A binder for this site on the bacterial chaperone DnaJ has to cover nonpolar rings of proline, phenylalanine and tyrosine while accommodating the acidic and basic side chains among them. Burying the rings is generally favorable, but stripping water from a charge is costly unless a partner replaces it.

Target sequence: MSRSKNRAPDFVRQFEGAQTLDGLLELSGSPCDTADVLERMREARAEGADASQVIPTLFEGEPRFPDPDLARRLYQNLLGLWDAVLEGKAVRLEDGPRPPRPKKERLQPPAPFHPDEPSGEFVEAAWRYLEDDDKARTRLMHAFENRQDGLLGALDAAGLTDEGYGVARHLLFELHAMLELGWPPGLSAVDARALDREPDAPPAPDALQEYVTEALFEAEQDEEHPLAPEELAQVRTLVRRGLAALWRARKGR

Starting binder, 87 residues: SADLSDEERLSAALAYAFEIAESDDPEVQQKALRELVEVLKYMRESTLGYMVFVIFGLEIADYFPPNNPDLKELKRLIAEYEERQAQ

The two are predicted to dock like this:
């Protein structure tokens, strides 16, 4: 069942109009409008280049597209515009409807506001979002596992019991997910040595530290899988160090 | 995928990437990942760079656990591409 010629996927290329593309570019964080894109595409055509050499230049750095429907429509319009340029078609900058702003309930924290520091309200809203949206939680867990190989390796090497490791890992996942939700485009990888010593950096915001304190208090009260007091203290230290490292790892700030 | 033109490879790679990002079915996502990896192996360098841009923008890795063999192969192809660009 590898591939069927009748089921081979194809990517539709369709330019919907300059007003549509202007909106898609704005929603995607490009500083360009359609006129800018046309200029670059016409220059690229004259030089014998192709769309693959133009499209990445429309963005600064590595943009993130948390809404795949937006990204698909953007790339369909950009490739469609390239086709129009190759065919020499006139492009009117007033054509096409502006797309509506998409709704992003699955990728948006419930709070309408991203402060310089997380509030208790943000933390509670982020926690509730993680509990209520299984798909978002799974993607955020994969992001944690894929991006934080160094942190997880350090945690695994710390000599905790399975129960202690589970508590520490779960808390660090939740903190990672909250920070990913609050500070797109997300977190960079934390150094594998982040847990070895106290960080020489400002502490994480109070709201996140209070979350850790409450979660560890609940873990201390867990009669099903109790942790020795010494191990609970070690978990507290590791999670506090990990939180500080994750706070510093925010991109775009 | 060795039999596809450069344009067909790009079209297929884009389609597989969006199938991963848009599907709710893990089996569809896994098949699309496998097919994406196979198409990328035969892409010429400029088109591969564009697909690396697309893959990062869609956060394709986040749809799979890190021990997934096809995800590991995807990451290897990207790392090799990035190493060639640094030279």

No binder was made or assayed; all structures and binding effects were computed. Each variant was built on and compared with the reference, the best design up to that point. Mutated residues always belong to the binder.

## Variant 1

Glu22 to Met, Asp24 to Ser and Glu59 to Ala removed salt bridges to target Arg72, Lys135 and an arginine cluster including Arg64, respectively. Phe64 to Gln changed a residue whose backbone bonded to target Asn146. Relative to the reference, the set seemed to strongly disfavor complex formation in the model. No reliable pose emerged, perhaps because three charged anchors were lost together.

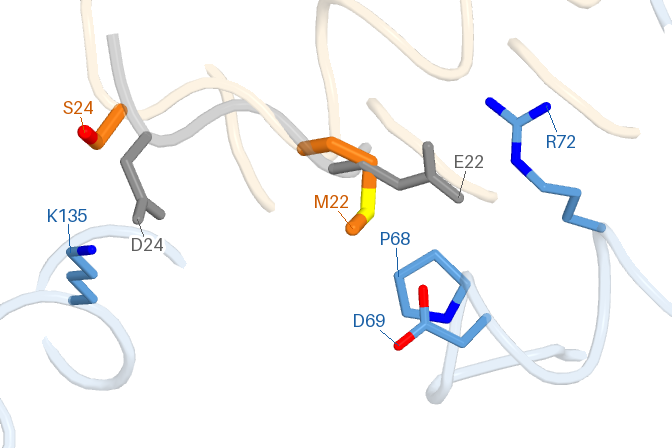
Glu22 to Met and Asp24 to Ser, overlaid on the earlier pose near target Arg72 and Lys135, with old side chains gray, new ones orange and target residues blue. Dashes in these pictures mark polar contacts in a single prediction; only those that persist from model to model count as bonds in the text.

## Variant 2

Tyr50 to Phe altered a helix 3 ring lying against target Ser52, Ile55, Pro56 and Tyr75. The variant was predicted to bind tighter and became the reference. Phe50 kept all four contacts, suggesting that this largely nonpolar patch preferred a ring with no hydroxyl to desolvate.

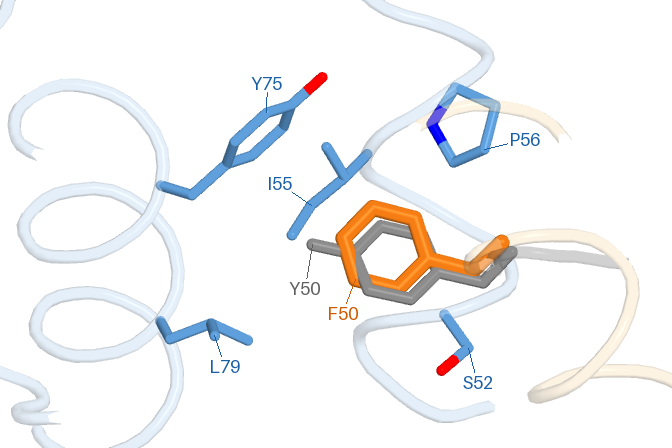
Tyr50 to Phe among target Ser52, Ile55, Pro56 and Tyr75.

## Variant 3

Glu35 to Lys, Thr47 to Ala and Phe56 to Met changed residues with little or no target contact, while Phe53 to Pro replaced a ring covering target Pro56, Phe59, Glu62 and Pro63. The mutations were expected to leave binding about as it was, and were not kept. Pro53 retained only target Pro63, and the contacts did not explain this tolerance.

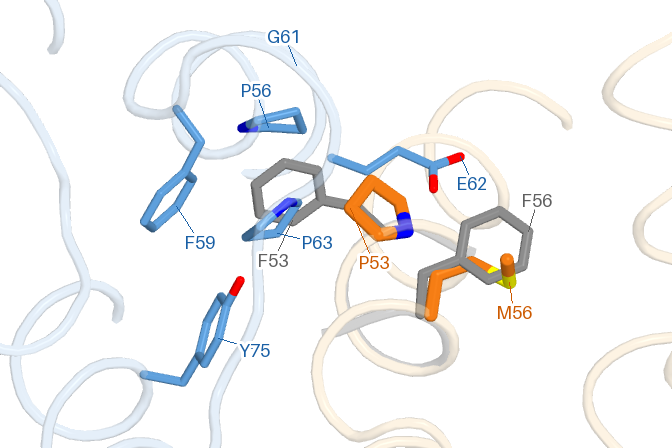
Phe53 to Pro and Phe56 to Met near target Pro56, Phe59, Glu62 and Pro63.

## Variant 4

Asp62 to Ser removed a loop salt bridge to target Arg147, and Phe64 to Ser changed the residue bonded through its backbone to target Asn146. With both swapped in, the design ended up a stronger predicted binder and became the reference. Ser62 hydrogen-bonded to target Arg139 and kept a backbone bond to His142, while Ser64 only grazed the target. Small polar residues may have fitted this loop better, though neither mutation was tried alone.

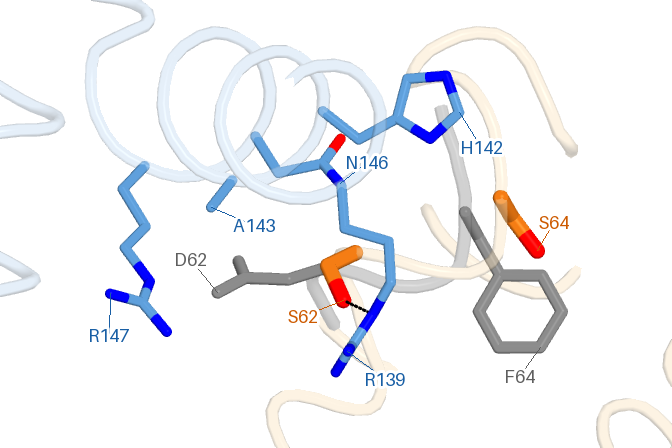
Asp62 to Ser and Phe64 to Ser beside target Arg139, His142, Asn146 and Arg147.

## Variant 5

Ala15 to Ser, Thr47 to Asp and Lys75 to Arg changed residues that only brushed the target; Phe56 to Arg replaced a ring resting on target Glu62. According to the model, the set likely enhanced binding, and all four were carried forward. Ser15 hydrogen-bonded to the backbone of target Phe11, and Asp47 to target Ser52 despite the nearby like charge of Asp50. Arg56 formed a salt bridge with target Glu62, while Arg75 made no lasting contact. The new polar pairings plausibly shared the credit.

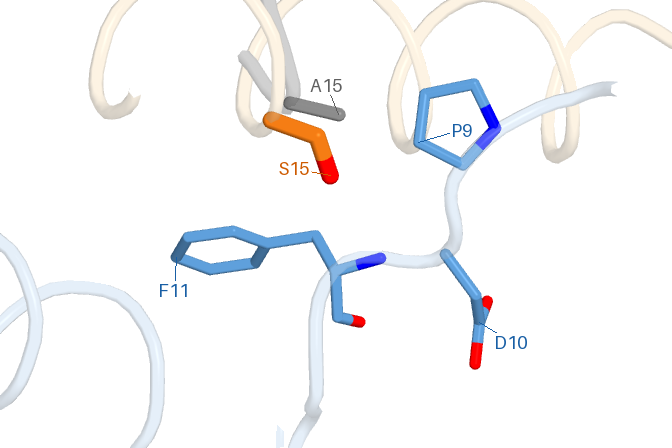
Ala15 to Ser beside target Pro9, Asp10 and Phe11.

## Variant 6

Glu22 to Gln neutralized a residue that touched target Pro68 and paired with Arg72 close to Asp69. Pro66 to Val altered a contact with target Asn146. After these mutations, the modelled binder likely bound as before, so the reference stood. Val66 lost contact, but Gln22 hydrogen-bonded to both target Asp69 and Arg72, possibly offsetting the lost salt bridge by avoiding repulsion.

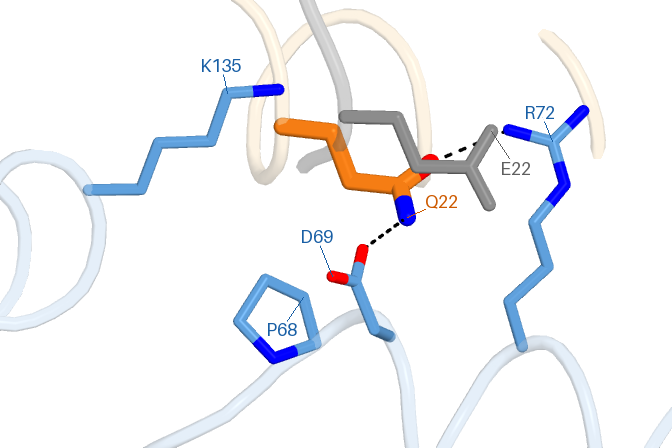
Glu22 to Gln near target Pro68, Asp69 and Arg72.

## Variant 7

Leu14 to Val and Tyr16 to Gln changed residues lying on target Phe11 and Pro9, while Arg56 to Asn and Glu59 to Leu removed salt bridges to target Glu62 and Arg64. The set seemed to disfavor the computed complex and was dropped. Val14 kept its contact, Gln16 lost contact, Asn56 hydrogen-bonded to target Glu62, and Leu59 met target Pro66. The pose shifted, possibly for want of the two charge pairs.

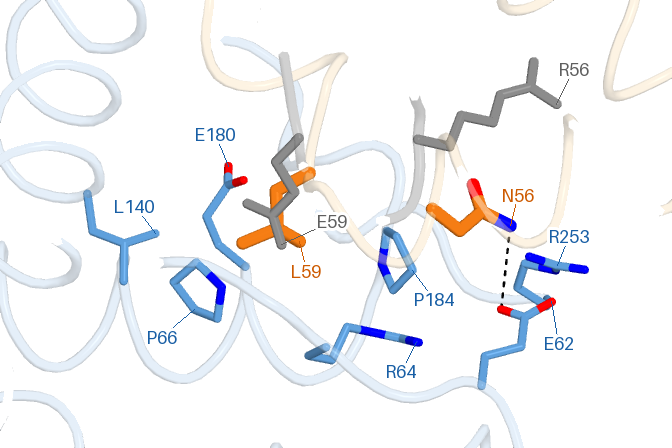
Glu59 to Leu and Arg56 to Asn near target Glu62, Arg64 and Pro66.

## Variant 8

Glu22 to Trp replaced the partner of target Arg72, and Phe53 to Val shrank the side chain over target Pro56 and Phe59. Against the reference, predicted binding was much weaker. In a shifted pose, Trp22 had no stable partner, Val53 made only glancing contacts, and binder Ser11 lost its hydrogen bonds. Since even proline had been tolerated at position 53, the bulky tryptophan was the likelier cause.

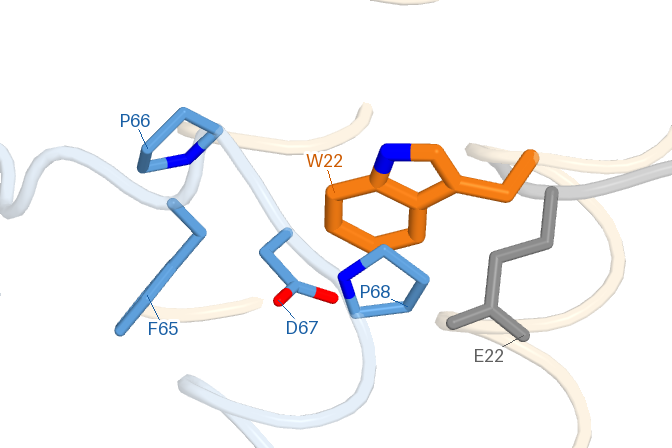
Glu22 to Trp near target Phe65, Pro66, Asp67 and Pro68, with the old binder overlaid on the new pose.

## Variant 9

Phe53 to Met alone replaced the ring touching target Pro56, Phe59, Glu62 and Pro63. It was expected to leave binding essentially unchanged and was not adopted. Met53 covered much the same surface and reached target Tyr75, suggesting that aromaticity was unnecessary here.

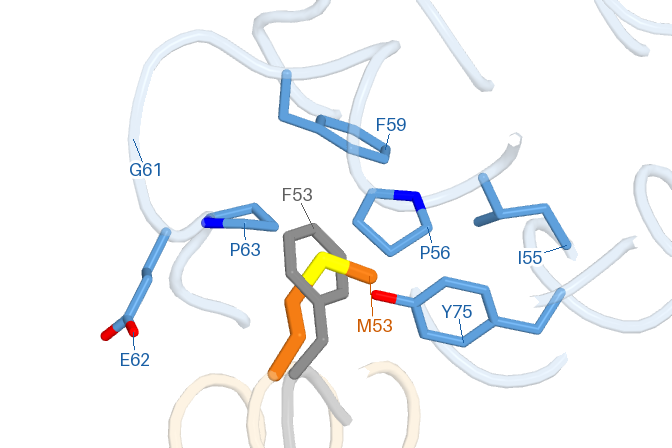
Phe53 to Met among target Pro56, Phe59, Pro63 and Tyr75.

## Variant 10

Ser15 to Leu, Ser46 to Arg and Asp47 to Arg replaced hydrogen-bond partners of target Phe11, Asp50 and Ser52, respectively. Leu58 to Glu put a charge on the residue touching target Pro68. The result was a far weaker predicted binder, which was discarded. No dependable pose was found; crowding by two arginines or burial of the glutamate could have been responsible.

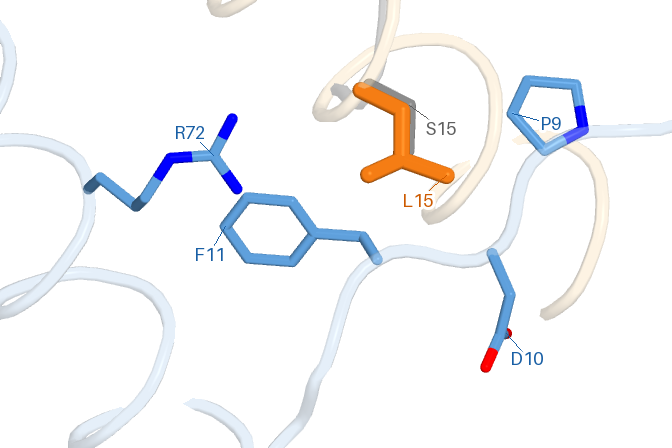
Ser15 to Leu, overlaid on the earlier pose near target Pro9, Asp10 and Phe11.

## Variant 11

Glu8 to Lys changed a residue without steady contact. Ser11 to Tyr, Glu22 to Tyr and Asp47 to Asn replaced polar partners of target Asp10 and Phe11, Arg72, and Ser52, respectively. The model indicated diminished binding, and the reference stayed. Lys8 remained free and Asn47 kept its hydrogen bond. Tyr11 lay against target Phe11 and Arg13, and Tyr22 against target Pro9 and Asp69, but this packing apparently did not repay the lost polar bonds.

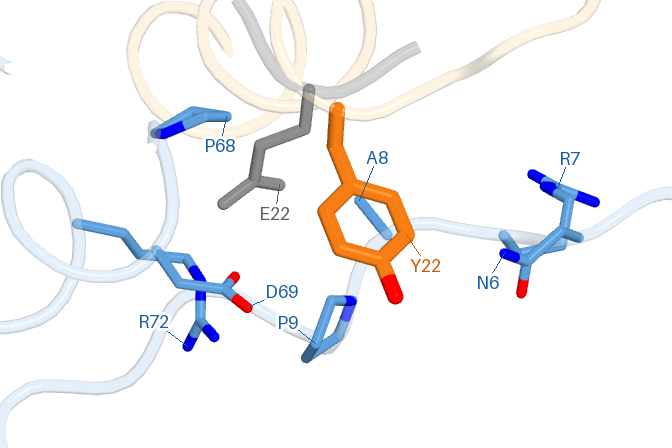
Glu22 to Tyr near target Pro9, Asp69 and Arg72.

## Variant 12

Arg44 to Lys altered the salt-bridge partner of target Asp50, and Leu58 to Ala trimmed the contact with target Pro68. Afterwards, predicted binding was about as before, and neither was kept. Lys44 preserved the bridge, suggesting that either cation served. Ala58 made only slight contacts, and several nearby interactions lapsed without evident cost.

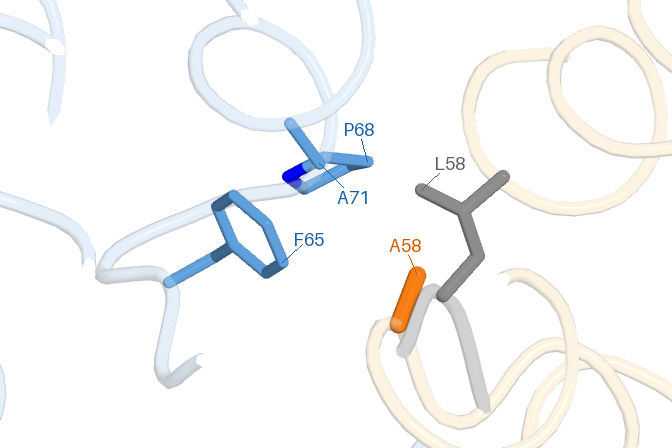
Leu58 to Ala near target Phe65, Pro68 and Ala71.

## Variant 13

Ser15 to Leu removed the hydrogen bond to target Phe11, and Phe53 to Ile replaced the ring over target Pro56 and Phe59. The pair seemed to leave computed complex formation unaffected and was set aside. Leu15 rested on target Asp10, and Ile53 on target Pro56 and Glu62. Binder Ser11 lost its hydrogen bonds, perhaps offset by a regained bridge from binder Glu7 to target Arg13. Leu15 alone therefore probably did not explain variant 10.

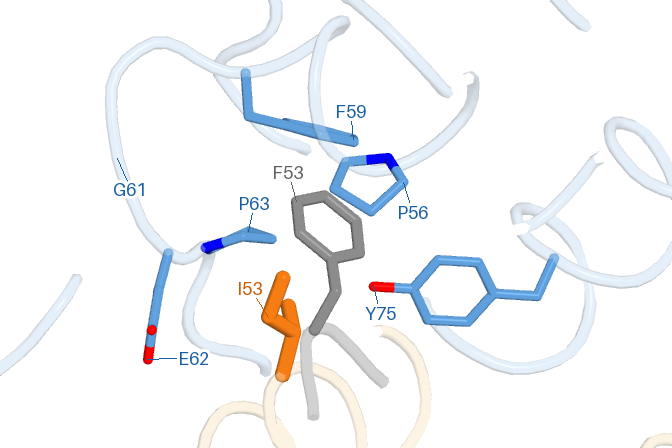
Phe53 to Ile near target Pro56, Phe59 and Glu62.

## Variant 14

Ala21 to Ile and Pro66 to Thr changed residues touching target Pro68 and Asn146, while Arg44 to Tyr and Asp47 to Ser replaced partners of target Asp50 and Ser52. The variant was predicted to bind more weakly and was not retained. Ile21 kept its contact and Thr66 hydrogen-bonded to target Asn146, but Tyr44 and Ser47 both disengaged. Losing the polar network around target Asp50 was a plausible cause.

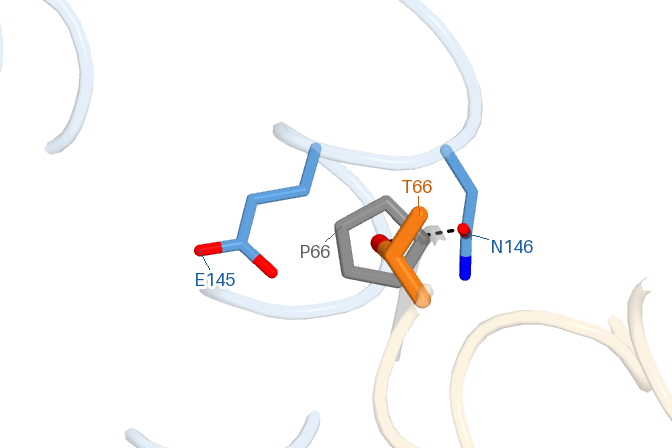
Pro66 to Thr beside target Glu145 and Asn146.

## Variant 15

Ser11 to Ile removed hydrogen bonds to target Asp10 and Phe11, and Arg44 to Val removed the bridge to target Asp50. The pair was expected to weaken binding, leaving the reference in place. Val44 found no partner. Ile11 met target Phe11 and Arg13, while binder Ala12 and Ser15 left target Pro9. Either the added bulk or the lost charge could have been responsible.

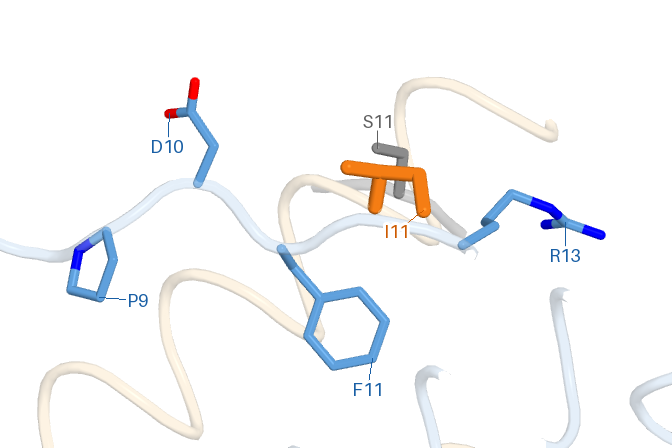
Ser11 to Ile near target Pro9, Asp10, Phe11 and Arg13.

## Variant 16

Ser11 to Ala alone removed the hydroxyl from the residue bonded to target Asp10 and Phe11. With it, modelled binding roughly matched the reference, which was retained. Ala11 rested on target Asp10 without those bonds, suggesting that small size mattered more here than hydrogen bonding.

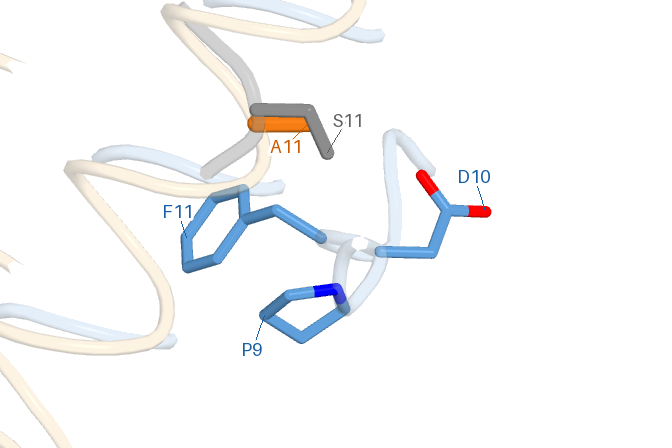
Ser11 to Ala beside target Pro9, Asp10 and Phe11.

## What the target favors

Variant 5 was the best design overall, with a confidently modelled interface and far better predicted binding than the start. It carried Ala15 to Ser, Thr47 to Asp, Tyr50 to Phe, Phe56 to Arg, Asp62 to Ser, Phe64 to Ser and Lys75 to Arg.

Final sequence: SADLSDEERLSAALSYAFEIAESDDPEVQQKALRELVEVLKYMRESDLGFMVFVIRGLEIASYSPPNNPDLKELRRLIAEYEERQAQ

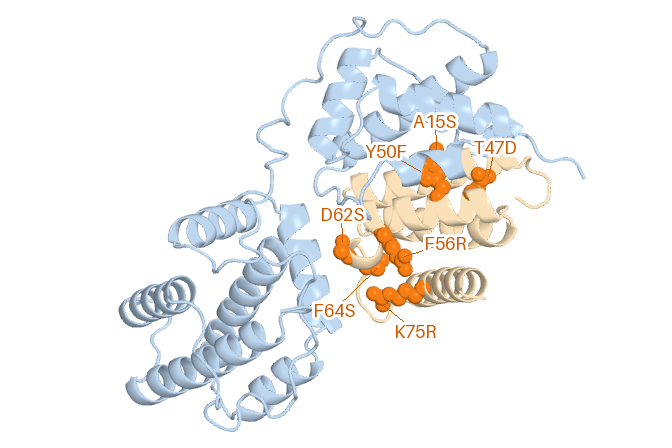
The final complex, with the target pale blue, the binder pale orange and side chains that differ from the start as orange spheres.

The predictions favored a nonpolar center, with binder Phe50 against target Ile55, Pro56 and Tyr75, the only gain traced to a single mutation. Binder Phe18, never varied, covered target Phe11 and Tyr75, while position 53 accepted several nonpolar side chains.

Around that center, and mostly on evidence from combined mutations, they favored matched polar partners: Glu or Gln at binder position 22 for target Arg72, Arg or Lys at 44 for target Asp50, Asp47 for target Ser52, Arg56 for target Glu62, and Glu59 for target Arg64. Small residues suited binder positions 11, 62 and 64. The changes to avoid, as predicted, were bulk at 11, large hydrophobic residues at 22, loss of charge at 44 or 59, and arginines at 46 and 47 together with glutamate at 58.